# Designing a nanobody against an ArnR1-like protein from Caldisphaera

The target is an ArnR1-like winged helix-turn-helix domain-containing protein from Caldisphaera.

Target sequence: MVILVEQKKNRSRVKIYLDILETIEKEDKARLTRIMYNANIPYDRLLKYIDELKQKEIINEINDGDNRYYILTNKGKEFVKELKKIDSFLRGFGLSL

Starting nanobody, numbered sequentially: QVQLQESGGGLVQAGGSLRLSCAASGRTSSINAMGWFRQAPGKEREFVAAIIGLTGFTYDADSVKGRFAISRDNAKNTVYLQMNSLKPEDTAVYYCAAEVDDPGNGKTARSYYWGQGTQVTVSS

Structure prediction before any mutation:
Amino acid sequence: MVILVEQKKNRSRVKIYLDILETIEKEDKARLTRIMYNANIPYDRLLKYIDELKQKEIINEINDGDNRYYILTNKGKEFVKELKKIDSFLRGFGLSL
Amino acid sequence: QVQLQESGGGLVQAGGSLRLSCAASGRTSSINAMGWFRQAPGKEREFVAAIIGLTGFTYDADSVKGRFAISRDNAKNTVYLQMNSLKPEDTAVYYCAAEVDDPGNGKTARSYYWGQGTQVTVSS
């Protein structure tokens, strides 16, 4: 019998931020469920990261009736650039985040 | 090329503090990022902290977050690792590392350098 288990990636905080923020970047604005799917993060944990990123002014929340969307701020776009540099640094030394 | 020299390692009691230094020399204007890694006996080398680019953006590994802080003095081409609340499991050889922009190097346009390492031993 094969048990299908959704596996959380054992990712660093930088990689989790990148997975979230690159989803938002690529889609111009993104719904929470889209971020959850693409970044492979449980809902309750994703909400904690979203709150943190909003407080740091890295993302903004746009409400359109029953729909919530997230967009990158200008600060958020720069933050993604820095996170990509850290990811590249670690890959260059043969280590995963 | 770039040379890296670590210093500041030693023996310290659990709960204590140490500050490691890594002085860079050579073509230091091409350094894009610097960081610290560590290797405990019988374990693989692991990432500790990095400081990136002109902004000095920093990232710390989860295992040391809140206890260690990386910083930089650009005038001296030196990065530091402030290590607080040290634990026996922090015992390792600590290596400085640098990523250097190298436009003539293949498709990555980067070269990577390690220091020789400095021993940190945390006793109970």

All structures and binding changes here are computational predictions, not experimental observations.

## Ala97 to Pro and Tyr113 to Phe

In the binder's CDR3, Ala97 rests against the target's Phe93, which Tyr113 only grazes. Were the binder to take on both substitutions, the predicted result would be a loss of binding. The mutant cannot be placed reliably on the target, perhaps because proline disturbs the backbone. The starting design remains the parent sequence, the best so far.

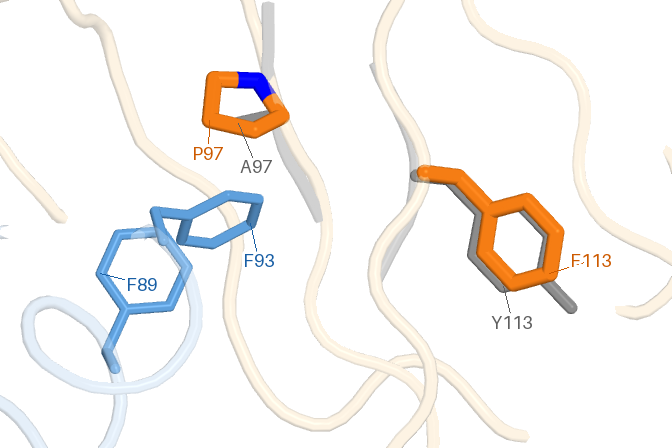
Ala97 to Pro and Tyr113 to Phe near target Phe89 and Phe93, with old side chains gray, new ones orange and target residues blue. The close-ups each come from a single predicted structure, whose polar contacts are dashed; the discussion ignores those that don't recur across predictions.

## Ser29 to Asp

Ser29, in CDR1, has no lasting contact with the target. Should it become Asp, recognition is predicted to improve. Asp29 makes no lasting contact either, and the binder's Arg110 loses its hydrogen bond to target Ser88, so the contacts do not explain the gain. This mutant becomes the parent sequence.

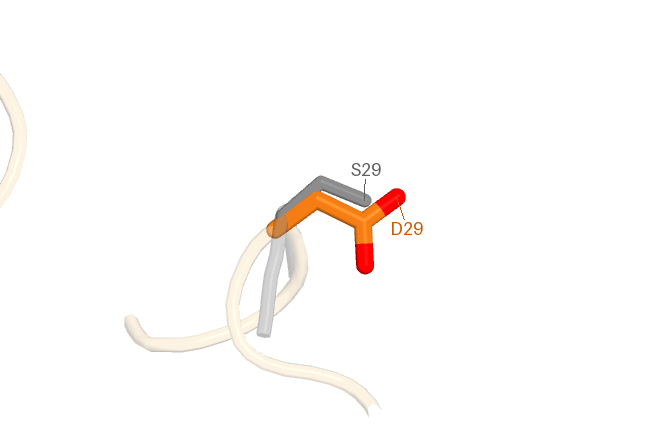
Ser29 to Asp, with no target residue close enough to draw.

## Gly35 to Tyr

Gly35, also in CDR1, just brushes target Phe89. The binder bearing Tyr here is predicted to engage the target far less tightly than the parent sequence does. No dependable binding mode emerges. Glycine probably leaves room for Phe89 that a bulky ring would take away.

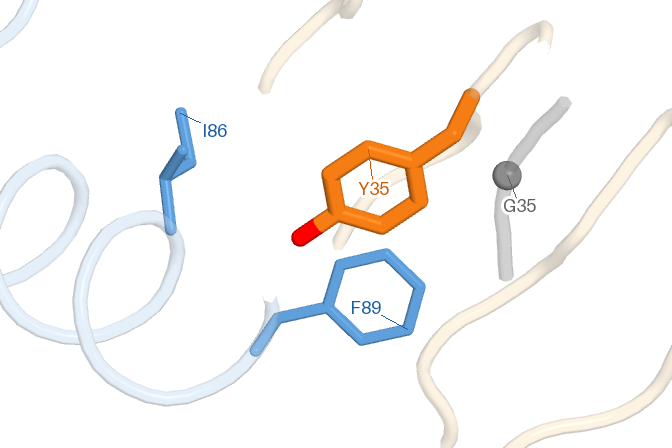
Gly35 to Tyr beside target Ile86 and Phe89.

## Ile52 to Phe and Tyr112 to Phe

Ile52 in CDR2 lies against target Lys85 and Ile86, while Tyr112 in CDR3 covers target Gly92 and Phe93. With Phe at both positions, the computed result is weaker binding. Phe112 keeps its partners, but Phe52 loses Ile86, suggesting a poorer fit. The binder's Phe37 gains target Leu90 and Arg110 regains Ser88, yet the parent sequence stands.

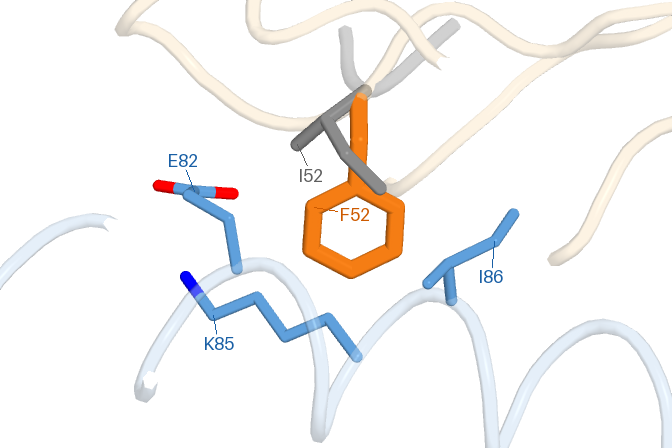
Ile52 to Phe near target Glu82, Lys85 and Ile86.

## Ile52 to Leu and Glu99 to Pro

Ile52 touches target Lys85 and Ile86, and Glu99 in CDR3 leans on target Phe89. Should both be replaced, recognition is expected to deteriorate sharply. The modelled complex is too uncertain to read. Leucine's different branching or proline's backbone constraint could be responsible.

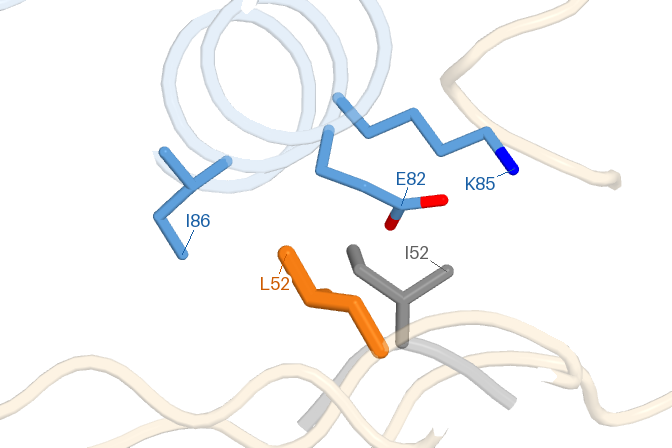
Ile52 to Leu near target Glu82, Lys85 and Ile86.

## Tyr112 to Lys

Tyr112 lays its ring over target Gly92 and Phe93. The mutant bearing Lys is predicted to bind far less tightly than the parent sequence, and it finds no convincing position on the target. Glycine leaves a helix surface exposed, and a flat ring likely covers it better than a flexible, charged chain.

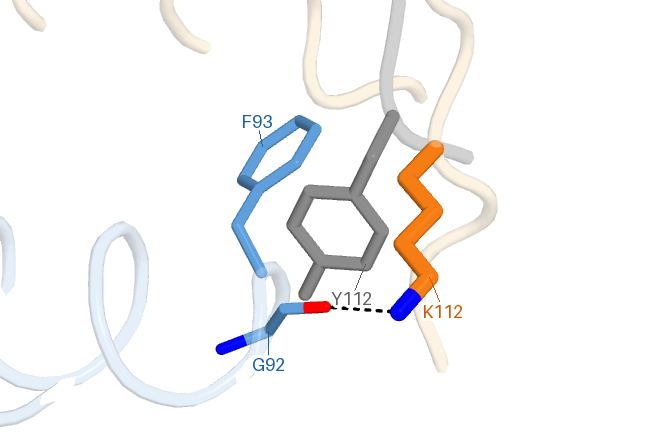
Tyr112 to Lys beside target Gly92 and Phe93.

## Glu99 to Gln and Tyr112 to His

Glu99 contacts target Phe89, and Tyr112 contacts target Gly92 and Phe93. Were the binder to take on this pair, the result would be a predicted loss of binding. Both new residues keep those contacts, while Gln99 hydrogen-bonds to the backbone of target Ser88 and Arg110 also bonds to that serine. The smaller, more polar histidine may cover its patch less well, but the pair is not carried forward and its effects cannot be separated.

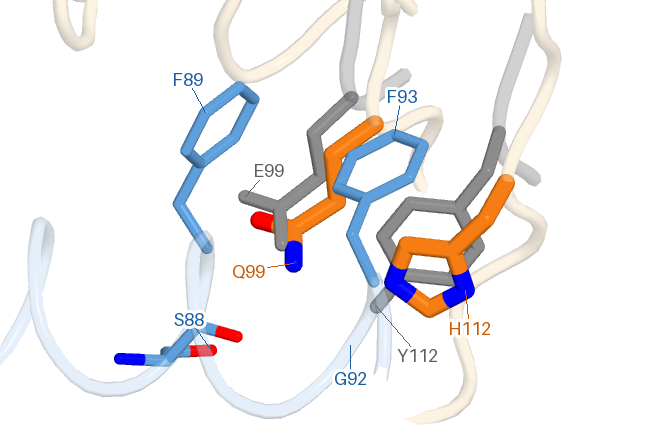
Glu99 to Gln and Tyr112 to His with target Ser88, Phe89, Gly92 and Phe93.

## Ala97 to Val and Glu99 to Met

Ala97 and Glu99 meet the target's Phe93 and Phe89, respectively. Should both change, predicted recognition falls steeply, leaving no trustworthy arrangement of the complex. Hydrophobic side chains generally suit phenylalanines, but valine may be too bulky here, or position 99 may need a polar tip.

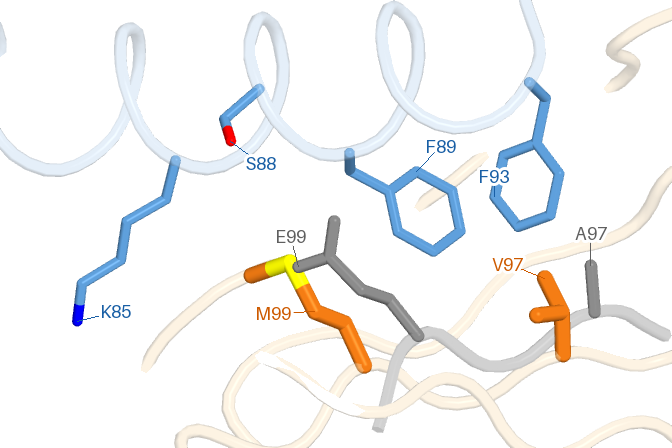
Ala97 to Val and Glu99 to Met near target Lys85, Ser88, Phe89 and Phe93.

## Ile52 to Val

Ile52 nestles against target Lys85 and Ile86. The binder bearing Val is predicted to engage the target about as tightly as the parent sequence, which stays in place. Val52 keeps both contacts, suggesting that a compact side chain branched near the backbone is enough.

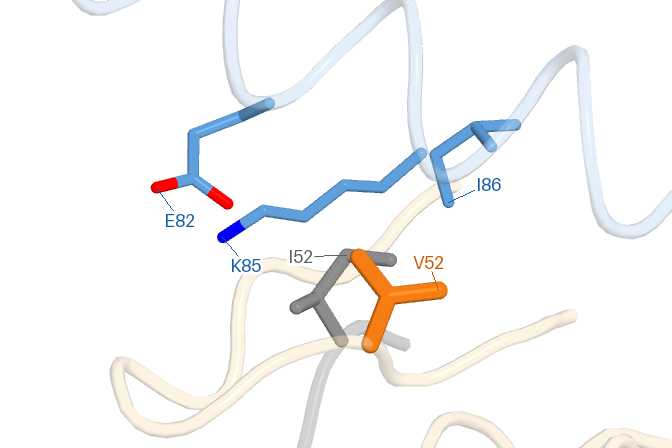
Ile52 to Val near target Glu82, Lys85 and Ile86.

## Thr55 to Ile and Tyr112 to Gly

Thr55 in CDR2 touches and hydrogen-bonds to target Glu82, while Tyr112 covers target Gly92 and Phe93. With both substitutions, the expected result is a large loss of binding, and the mutant's placement becomes unreliable. Isoleucine lacks the bonding hydroxyl and glycine lacks the ring, so either could be costly.

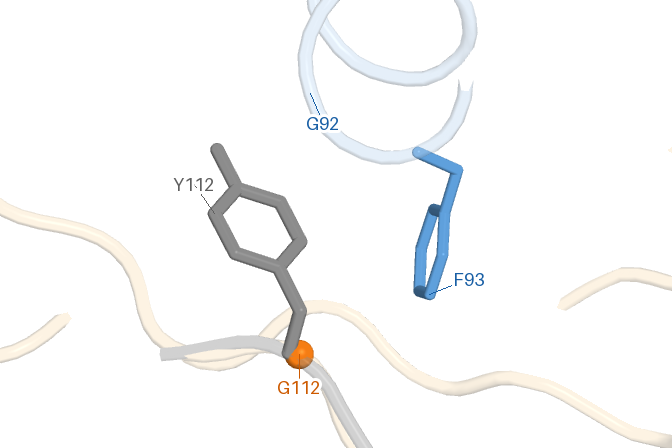
Tyr112 to Gly near target Gly92 and Phe93, with the mutant laid onto the earlier design's pose.

## Thr55 to Ser and Asn105 to Gly

Thr55 offers its hydroxyl to target Glu82, whereas Asn105 in CDR3 has no persistent target partner. Should both substitutions be made, recognition is predicted to improve. Ser55 retains the hydrogen bond without the packing, and Gly105 has no persistent partner either. The hydroxyl seems sufficient, although the source of the gain is unclear. Both substitutions join the parent sequence.

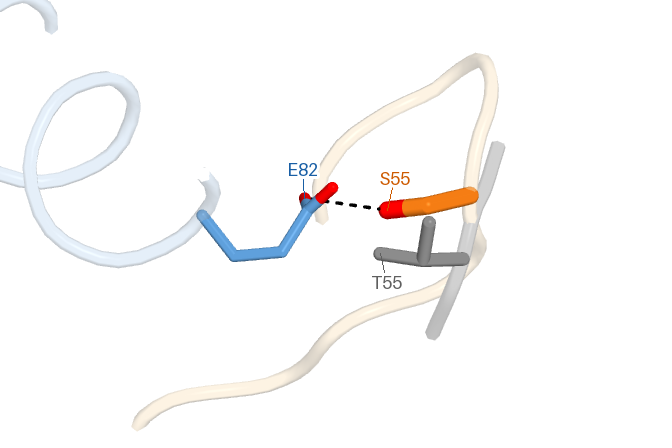
Thr55 to Ser beside target Glu82.

## Tyr112 to Ala and Tyr113 to Asp

Tyr112 sits on target Gly92 and Phe93, and Tyr113 skims Phe93. The binder bearing both substitutions is predicted to hold the target less tightly than the parent sequence does. Neither new residue maintains contact, so the loss plausibly reflects uncovering this patch.

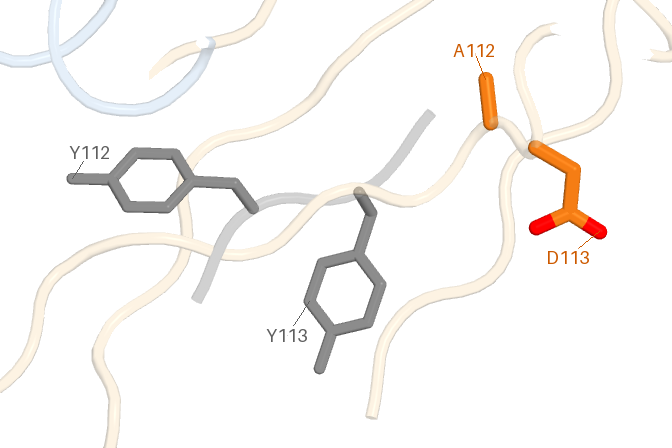
Tyr112 to Ala and Tyr113 to Asp, with the old binder laid onto the new pose and no target residue close enough to draw.

## Tyr112 to Ala

Here only Tyr112, the partner of target Gly92 and Phe93, changes. The predicted result is a large loss of binding, with no credible docking. A methyl group apparently cannot replace the ring. The contacts do not explain why the drop is milder when Asp113 accompanies it.

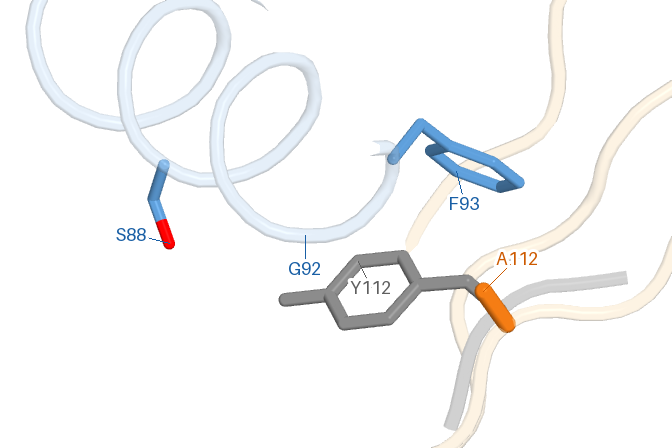
Tyr112 to Ala near target Ser88, Gly92 and Phe93.

## Met34 to Tyr and Gly35 to Tyr

These CDR1 neighbors make only glancing contact with target Phe89. Should both become Tyr, recognition is expected to deteriorate severely. The binder again has no well-defined position, consistent with crowding. Since Tyr35 alone had a similar effect, this says little about position 34.

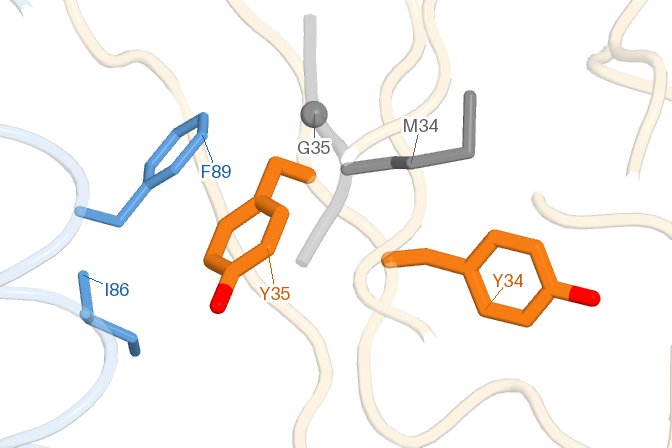
Met34 to Tyr and Gly35 to Tyr near target Ile86 and Phe89.

## Gly53 to Ile and Glu99 to Gln

Gly53 in CDR2 has no regular target contact, and Glu99 rests on target Phe89. The binder bearing both substitutions is predicted to engage the target more tightly, and it becomes the parent sequence.

Ile53 makes no regular contact, while Gln99 keeps Phe89 and hydrogen-bonds to target Ser88. The binder's Phe57 takes over target Leu83 from Tyr59, and its Asp62 loses contact with target Arg13, including their salt bridge. Glutamine's amide can donate a hydrogen bond, which may help. However, Gln99 also appeared in a poorer mutant with His112 and is never tested alone.

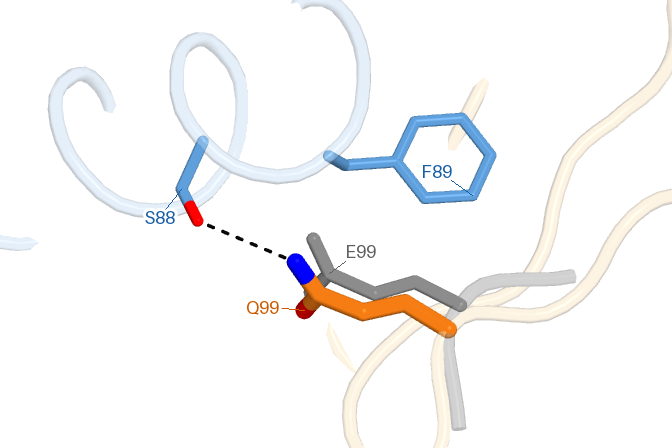
Glu99 to Gln beside target Ser88 and Phe89.

## Ser55 to Arg and Ala97 to Leu

Ser55 hydrogen-bonds to target Glu82, and Ala97 abuts target Phe93. Were the binder to take on both substitutions, the predicted result would be a large loss of binding. Arg55 forms a salt bridge with target Glu78 and touches Glu82 without the hydrogen bond. Leu97 reaches both Phe89 and Phe93, while Gln99 loses its bond to Ser88. The larger side chains may disturb a close fit despite their new contacts.

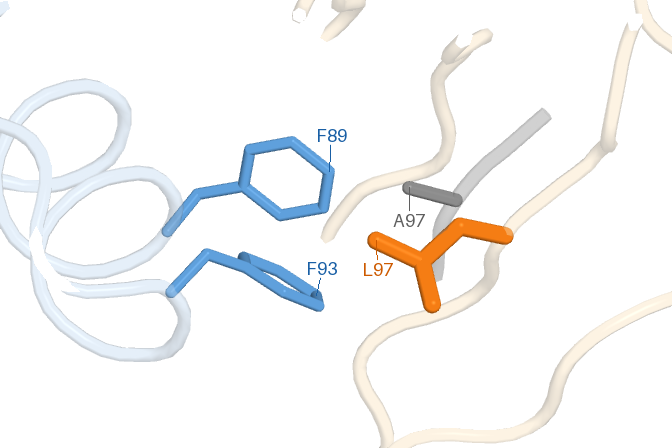
Ala97 to Leu beside target Phe89 and Phe93.

## What the target wants from a binder

The best design carries Ser29 to Asp, Gly53 to Ile, Thr55 to Ser, Glu99 to Gln and Asn105 to Gly. It is predicted to bind far better than the starting nanobody, with moderate confidence in the modelled interface.

Final sequence: QVQLQESGGGLVQAGGSLRLSCAASGRTDSINAMGWFRQAPGKEREFVAAIIILSGFTYDADSVKGRFAISRDNAKNTVYLQMNSLKPEDTAVYYCAAQVDDPGGGKTARSYYWGQGTQVTVSS

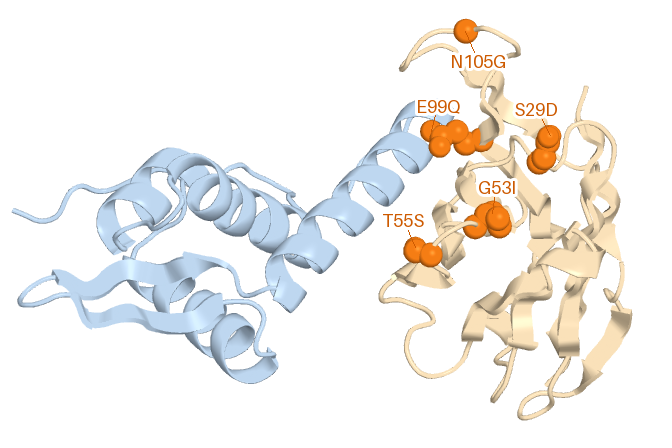
The final complex, with the target pale blue, the binder pale orange and side chains that differ from the start shown as orange spheres.

The predictions favor close hydrophobic cover of the target's C-terminal helix and tail. The binder's Phe57 and Tyr59 enclose target Ile86, with Phe57 also reaching Phe79 and Leu83. Framework residues Phe37, Phe47 and Trp114 together cover target Phe89, Leu90, Phe93 and Leu95. Around the target's Phe89 and Phe93, small binder residues appear to leave needed room: Ala33, Gly35, Ala50 and Ala97.

The models also favor tyrosine at binder position 112, over target Gly92 and Phe93, and isoleucine or valine at 52, against Lys85 and Ile86. The best design's polar contacts come from a small hydroxyl side chain at 55 for target Glu82, and from Gln99 and Arg110 for target Ser88.

The predictions argue against bulk at 35 and against removing the ring at 112. They also discourage larger residues at 97 and proline at 97 or 99, although those were tried only alongside other substitutions.